User: The target is an HNH nuclease domain-containing protein from Burkholderiales: MPIVQHLIDAAKGKHPISAARSGHWPAVREQHLKLQPVCAVCGGKTKLQVHHIRPFHLHPDLELDPNNLITLCESGEGGVSCHLHFGHLGNFRSFNVDVVADSVEWRNKIQHRPQP

The starting design is a 64-residue minibinder: PSYYARILVDMVRFILRKRIAQFEIDYRNYIEGKSDDIEDLISQLKNIRDFRRFYLSLLKKYYP

The predicted pose of the binder on its target:
Amino acid sequence: MPIVQHLIDAAKGKHPISAARSGHWPAVREQHLKLQPVCAVCGGKTKLQVHHIRPFHLHPDLELDPNNLITLCESGEGGVSCHLHFGHLGNFRSFNVDVVADSVEWRNKIQHRPQP
Amino acid sequence: PSYYARILVDMVRFILRKRIAQFEIDYRNYIEGKSDDIEDLISQLKNIRDFRRFYLSLLKKYYP
């Protein structure tokens, strides 16, 4: 498939397609935050984002799917933004296909610190 | 090093490894003609270089 100009424009904007979001998104986002009110990686409660596991510009059919959502924070452990690094691998043009498994792994490591 | 220092170092290493793995996939796609975005590959290399320098500085600071 040739590159779709719509997808190119979304990538250049540094944000998910902001003008193309469904009118149902605010309600879906709020419901997800009720179900997962903390960062999946660090357990933090501040600066939370609802991250699309599969990106909107490649999978618009999954925009509202609750199984395609994960909560990640912008403040992270030691200042390492979980949203940027676990969701996007340090580059908002990228998506981490393993974000769910990686979040579980690191949440477990943070919660199960070694005993003295 | 403290518990917090060890977790930070390990997490930064993990993220660096994930960035390198993603670059390898994207580079293969570029070589195979499935992508033509050389500017993204160059940007990824610069980000990896800068993040690797950050990782090495943490190692020097906490594991002298």
């Amino acid at each position: 498939m040739p590159i779709v100009q719509h997808l190119i424009d979304a990538a250049k904007g540094k944000h998910p397609i902001s003008a193309a979001r469904s009118g149902h998104w605010p309600a879906v986002r709020e419901q997800h935050l009720k179900l997962q009110p903390v960062c999946a990686v660090c357990g933090g409660k501040t600066k939370l984002q609802v991250h699309h596991i599969r990106p909107f510009h490649l999978h618009p059919d999954l925009e509202l799917d609750p199984n395609n959502l994960i909560t990640l924070c912008e403040s992270g452990e030691g200042g390492v933004s979980c949203h940027l690094h676990f969701g996007h691998l340090g580059n908002f043009r990228s998506f981490n296909v393993d974000v769910v498994a990686d979040s579980v792994e690191w949440r477990n490591k943070i919660q199960h610190r070694p005993q003295p | 090093p403290s518990y917090y220092a060890r977790i930070l170092v390990d997490m930064v290493r993990f993220i660096l490894r994930k960035r390198i793995a993603q670059f390898e996939i994207d580079y293969r796609n570029y070589i195979e003609g499935k992508s033509d975005d050389i500017e993204d590959l160059i940007s990824q290399l610069k980000n990896i270089r800068d993040f690797r320098r950050f990782y090495l500085s943490l190692l020097k600071k906490y594991y002298p």

Where does it sit?

Reply: Binder helix 1 lies across target Val80, Phe86, Leu89 and Trp106, while helix 2 reaches target His85 and Arg93. All structures and binding effects described here are computed predictions, not measurements.

User: What does the binder variant Met11Ser + Phe14Leu do?

Reply: Both original helix 1 residues rest against target Phe86 and Trp106, with Met11 also touching Val80 and Phe14 touching Asp102. The pair is predicted to destabilize the complex severely, and no reliable pose emerges. Lost hydrophobic bulk is a likely cause, though neither swap can be singled out.

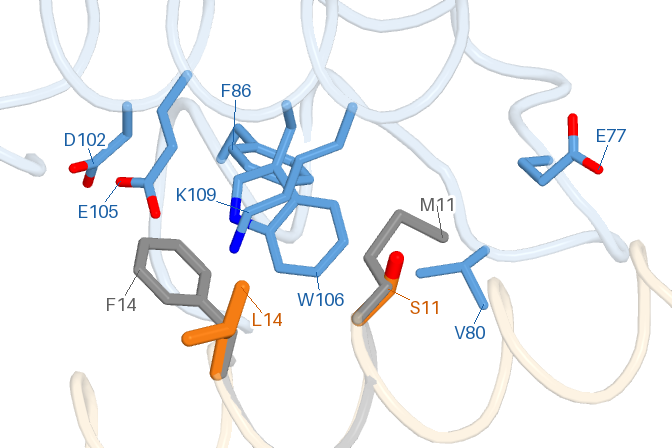
Met11Ser + Phe14Leu overlaid on the earlier pose, with old side chains gray, new ones orange and target residues, including Phe86 and Trp106, blue. Each close-up shows one of several predicted models, with close polar atoms joined by dashes; the text goes by what most predictions agree on, which may be fewer bonds.

User: And Phe14His alone?

Reply: This replaces the ring beside target Phe86, Asp102 and Trp106, and is predicted to impair binding. The binder's placement becomes uncertain. Histidine is aromatic too, but probably too small or polar for this patch.

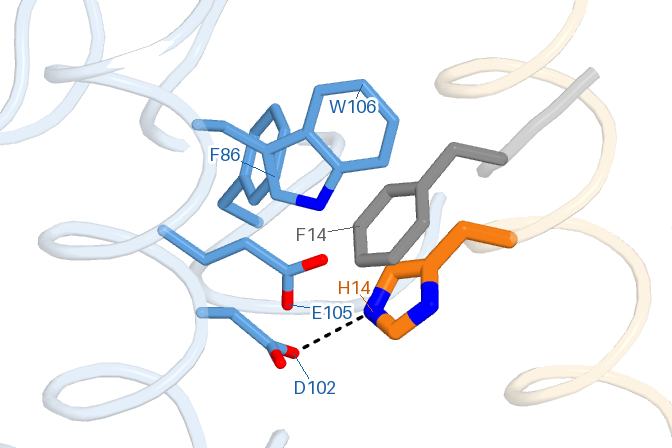
Phe14His beside target Phe86, Asp102 and Trp106.

User: What about Tyr3Met + Met11Val?

Reply: Tyr3, early in helix 1, hydrogen-bonds to the target's Lys109 backbone and touches Arg113 and Pro114; Met11 covers Val80, Phe86 and Trp106. Predicted binding is essentially unchanged. In a shifted pose, Val11 keeps those partners and Met3 meets target Gln115. Binder Ile7 and Asp10 pick up target Arg113, while Ile15 loses Phe86, so gains may offset losses. The starting design remains the current lead.

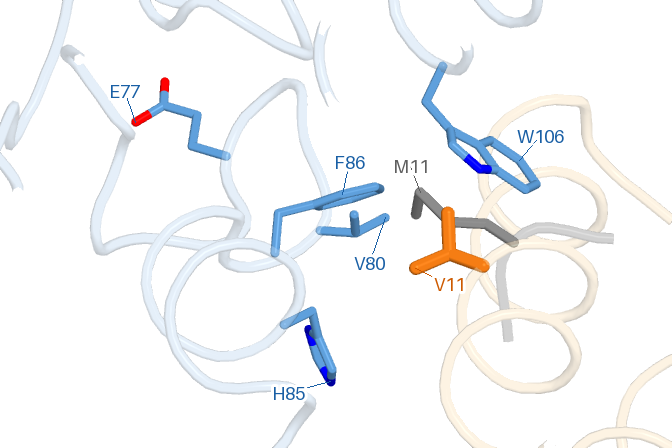
Met11Val among target Val80, Phe86 and Trp106.

User: How does Asp40Leu fare?

Reply: Asp40, on helix 2, lies against target Arg93 and forms a salt bridge with it. The swap is predicted to leave stability about the same. Leucine still touches Arg93, so nonpolar contact may compensate for the lost charge pair.

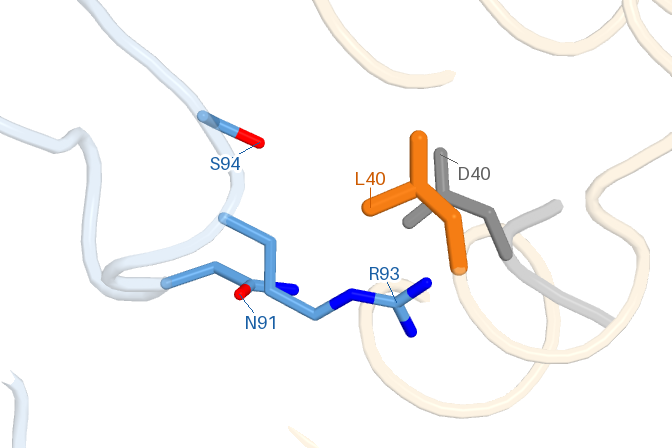
Asp40Leu near target Asn91, Arg93 and Ser94.

User: What happens with Lys18Asn?

Reply: Lys18 forms salt bridges from helix 1 to target Asp98 and Asp102. Replacing it is predicted to impair binding greatly, leaving no dependable pose. Short, neutral asparagine presumably cannot satisfy that acidic pair.

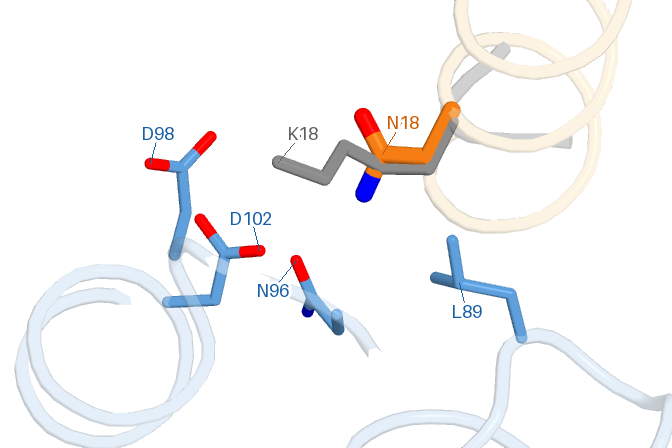
Lys18Asn overlaid on the earlier pose, near target Asp98 and Asp102.

User: And Ile7Thr + Ile15Glu?

Reply: On helix 1, Ile7 only grazes target Trp106, Lys109 and Ile110, whereas Ile15 sits against His85 and Phe86. Together the swaps are predicted to destabilize the complex sharply, and the binder cannot be placed with confidence. Burying a charge at position 15 could be costly, but Thr7 may contribute.

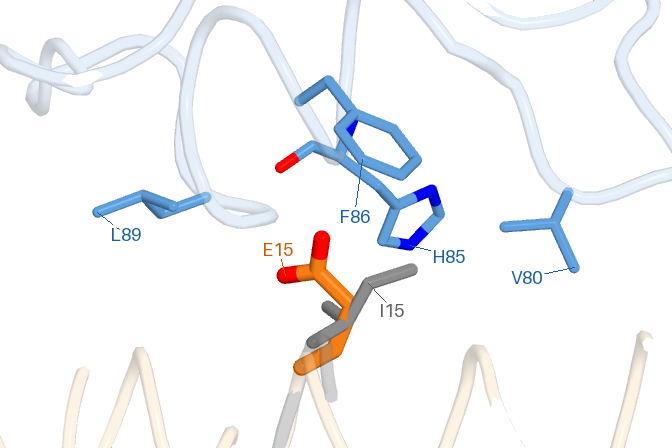
Ile15Glu overlaid on the earlier pose, near target His85 and Phe86.

User: What does Asp40Phe do?

Reply: It removes the aspartate paired with target Arg93 and is predicted to improve binding, making this variant the current lead. Phe40 lies against that same arginine. A flat ring may suit the planar guanidinium group better than leucine's branched chain does.

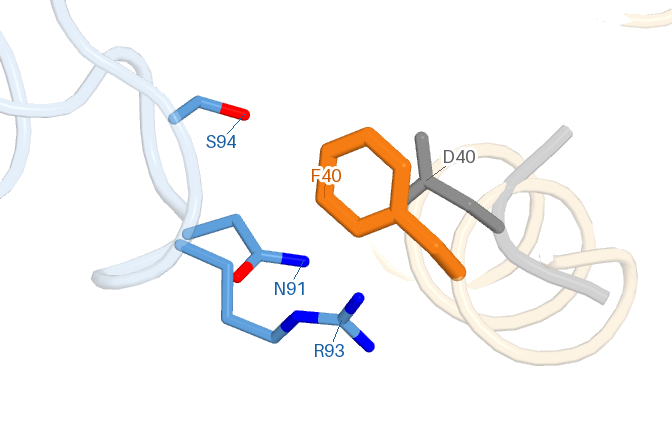
Asp40Phe beside target Asn91, Arg93 and Ser94.

User: How about Tyr3Gln + Phe51Thr?

Reply: In the current lead, Tyr3 bonds to the target's Lys109 backbone and touches His112, while Phe51 on helix 2 meets His85. This combination is predicted to impair binding. Gln3 touches target Pro114, and Thr51 has no lasting partner. Uncovering His85 may matter, although the two effects are not separated.

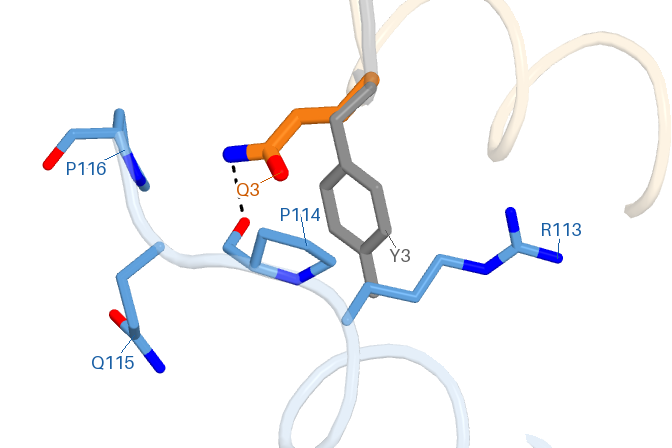
Tyr3Gln near target Arg113 and Pro114, with the old binder overlaid on the new pose.

User: And Phe14Ala + Phe54Leu?

Reply: Phe14 now contacts target Asp102 and Trp106; Phe54, on helix 2, just brushes Gly78 and Val80. The variant is predicted to destabilize the complex greatly and yields no trustworthy pose. Losing the ring at 14 is the likelier cause, given Phe14His, but Leu54 may share the blame.

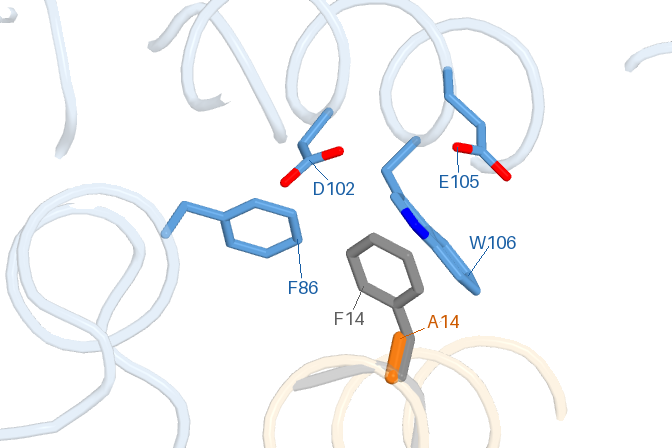
Phe14Ala overlaid on the earlier pose, near target Asp102 and Trp106.

User: What comes of Tyr3Glu + Tyr4Ser?

Reply: Tyr3 engages target Lys109 and His112, and its neighbor Tyr4 lightly touches Ile110 and His112. The pair is predicted to stabilize the complex and joins Phe40 in the current lead. As the pose adjusts, Glu3 settles against target Arg113 and Pro114, and Ser4 hydrogen-bonds to Arg113. Binder Met11 gains target Glu77, while Ile7 leaves Lys109. Smaller polar residues may fit around Arg113 better, with the credit belonging to the pair.

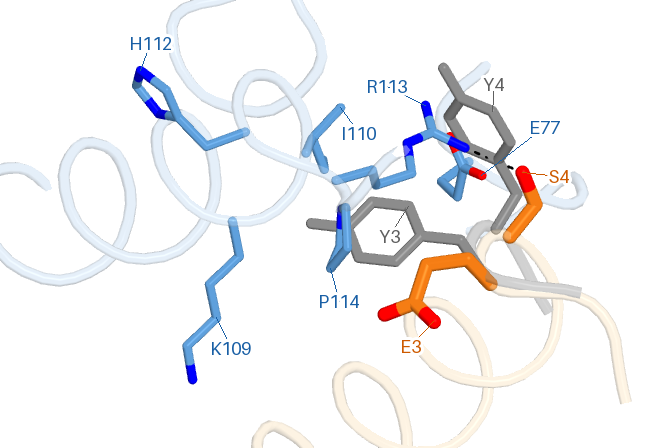
Tyr3Glu + Tyr4Ser near target Lys109, His112, Arg113 and Pro114.

User: What about Leu8Gly?

Reply: Leu8, on helix 1, rests on the target loop at Glu77 and Gly78. Glycine is predicted to impair binding. It makes no persistent contact, the binder shifts, and Met11 loses target Glu77 and Val80. Removing the side chain probably costs packing and may loosen the helix.

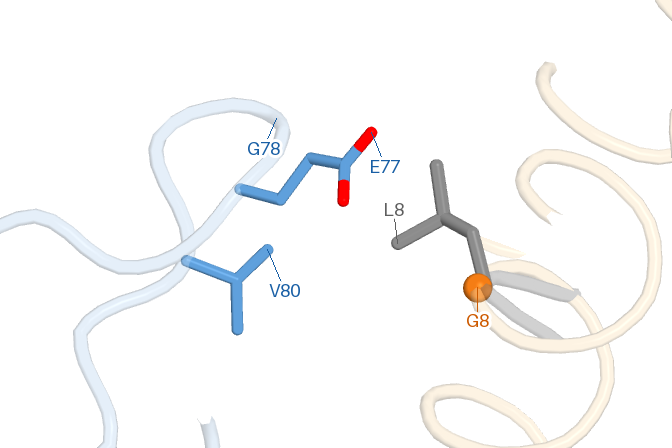
Leu8Gly beside target Glu77, Gly78 and Val80.

User: And Leu8Gln?

Reply: Exchanging that same loop-facing leucine for glutamine is predicted to destabilize the complex. Gln8 touches target Gly78 and hydrogen-bonds to its backbone. The pose moves, with binder Ser4 gaining packing against target Arg113 and Phe54 losing Val80. The new bond apparently cannot replace leucine's nonpolar fit.

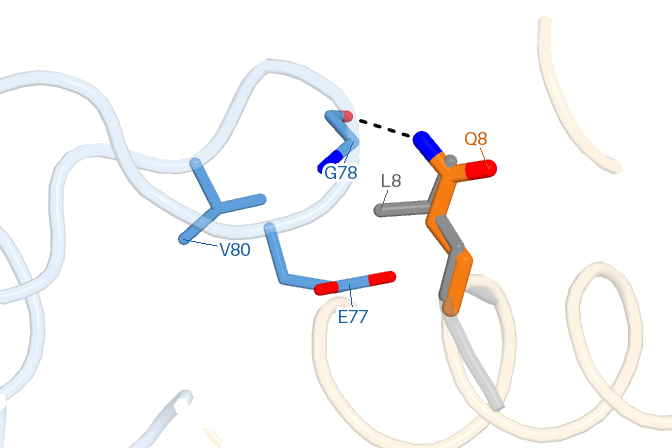
Leu8Gln beside target Glu77, Gly78 and Val80.

User: How does Ile15Val compare?

Reply: Ile15 nestles against target His85 and Phe86, and trimming it is predicted to impair binding. Valine keeps both partners in a shifted pose, so the contacts offer no clear explanation. It may fill the space less completely.

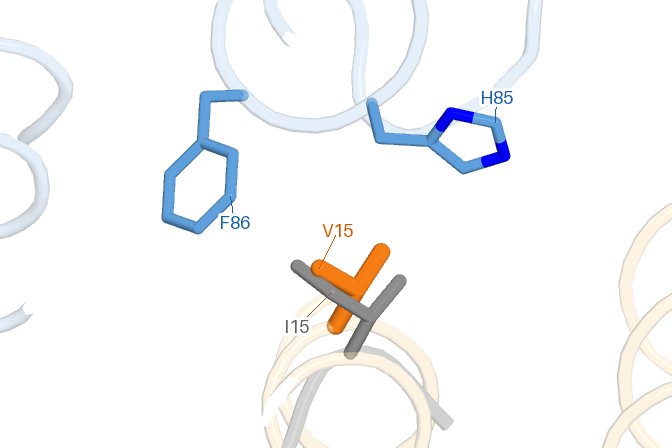
Ile15Val against target His85 and Phe86.

User: What does Glu3Leu + Phe51Thr do?

Reply: Glu3 touches target Arg113 and Pro114, and Phe51 touches His85. These swaps are predicted to impair binding severely. Leu3 keeps only Arg113, Thr51 disengages, and the shifted binder loses Met11's contact with target Glu77 and Phe54's with Val80. Both variants containing Thr51 fall behind, which suggests the ring matters, though each also changes position 3.

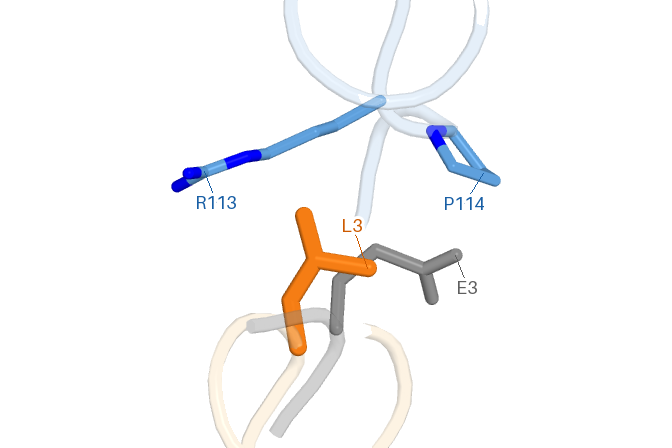
Glu3Leu beside target Arg113 and Pro114.

User: And Arg19Met?

Reply: Arg19, on helix 1, lies along target Leu89 and Gly90 and hydrogen-bonds to their backbones. Methionine is predicted to improve binding and enters the current lead. It keeps only the Leu89 contact, but the pose shifts: binder Ile15 gains target Val80, Phe40 gains Ser94, and Ser43 hydrogen-bonds to Asn91. Meanwhile, binder Met11, Phe14 and Phe54 lose target Glu77, Phe86 and Val80, respectively. A nonpolar partner for Leu89 and a better seating of helix 2 may outweigh those losses.

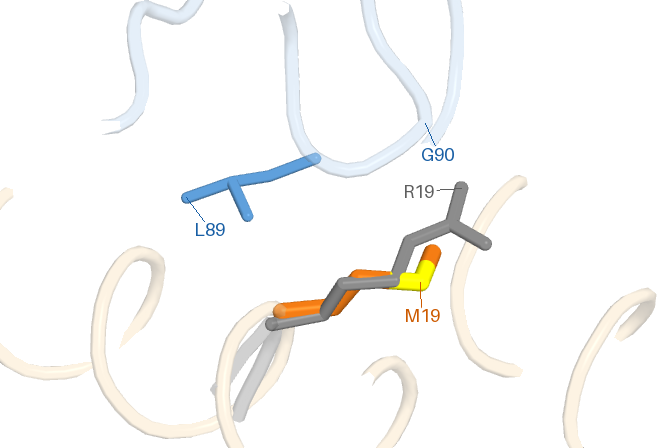
Arg19Met near target Leu89 and Gly90, with the old binder overlaid on the new pose.

User: What about Phe40Tyr?

Reply: Phe40 now spans target Asn91, Arg93 and Ser94. Predicted stability hardly changes, so the current lead keeps phenylalanine. Tyr40 retains Arg93 and hydrogen-bonds to Ser94 but leaves Asn91, suggesting that the ring matters more than the hydroxyl.

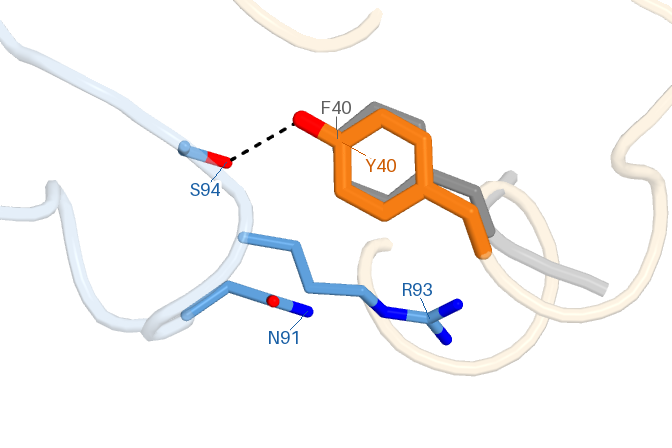
Phe40Tyr beside target Asn91, Arg93 and Ser94.

User: Which design is best overall?

Reply: Tyr3Glu + Tyr4Ser + Arg19Met + Asp40Phe is predicted to improve binding greatly over the start, with a confidently modelled interface: PSESARILVDMVRFILRKMIAQFEIDYRNYIEGKSDDIEFLISQLKNIRDFRRFYLSLLKKYYP

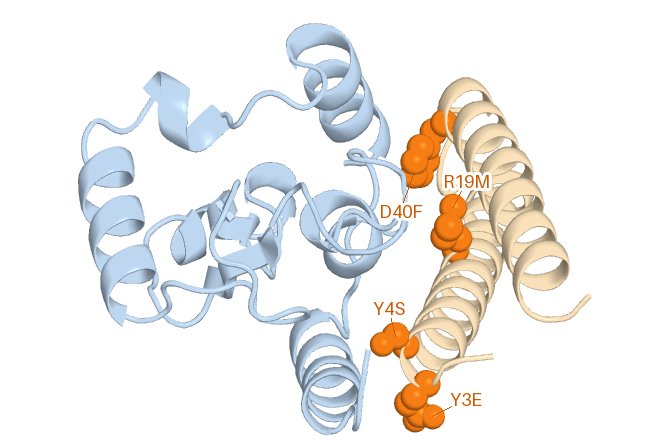
The final complex, with the target pale blue, the binder pale orange and side chains that differ from the start as orange spheres.

User: What does this target want from a binder?

Reply: The predictions favor a hydrophobic face on helix 1: Leu8 against target Gly78, Phe14 against Trp106, Ile15 against His85 and Phe86, and Met19 against Leu89. Binder position 11 appears to suit methionine or valine, and Lys18 supplies a positive charge for target Asp98 and Asp102. They also favor an aromatic ring at binder position 40 for target Arg93, the Glu3 and Ser4 pair near target Arg113, and probably Phe51 over target His85. They argue against removing the charge at 18, or putting smaller or polar side chains at 8, 14 and 15.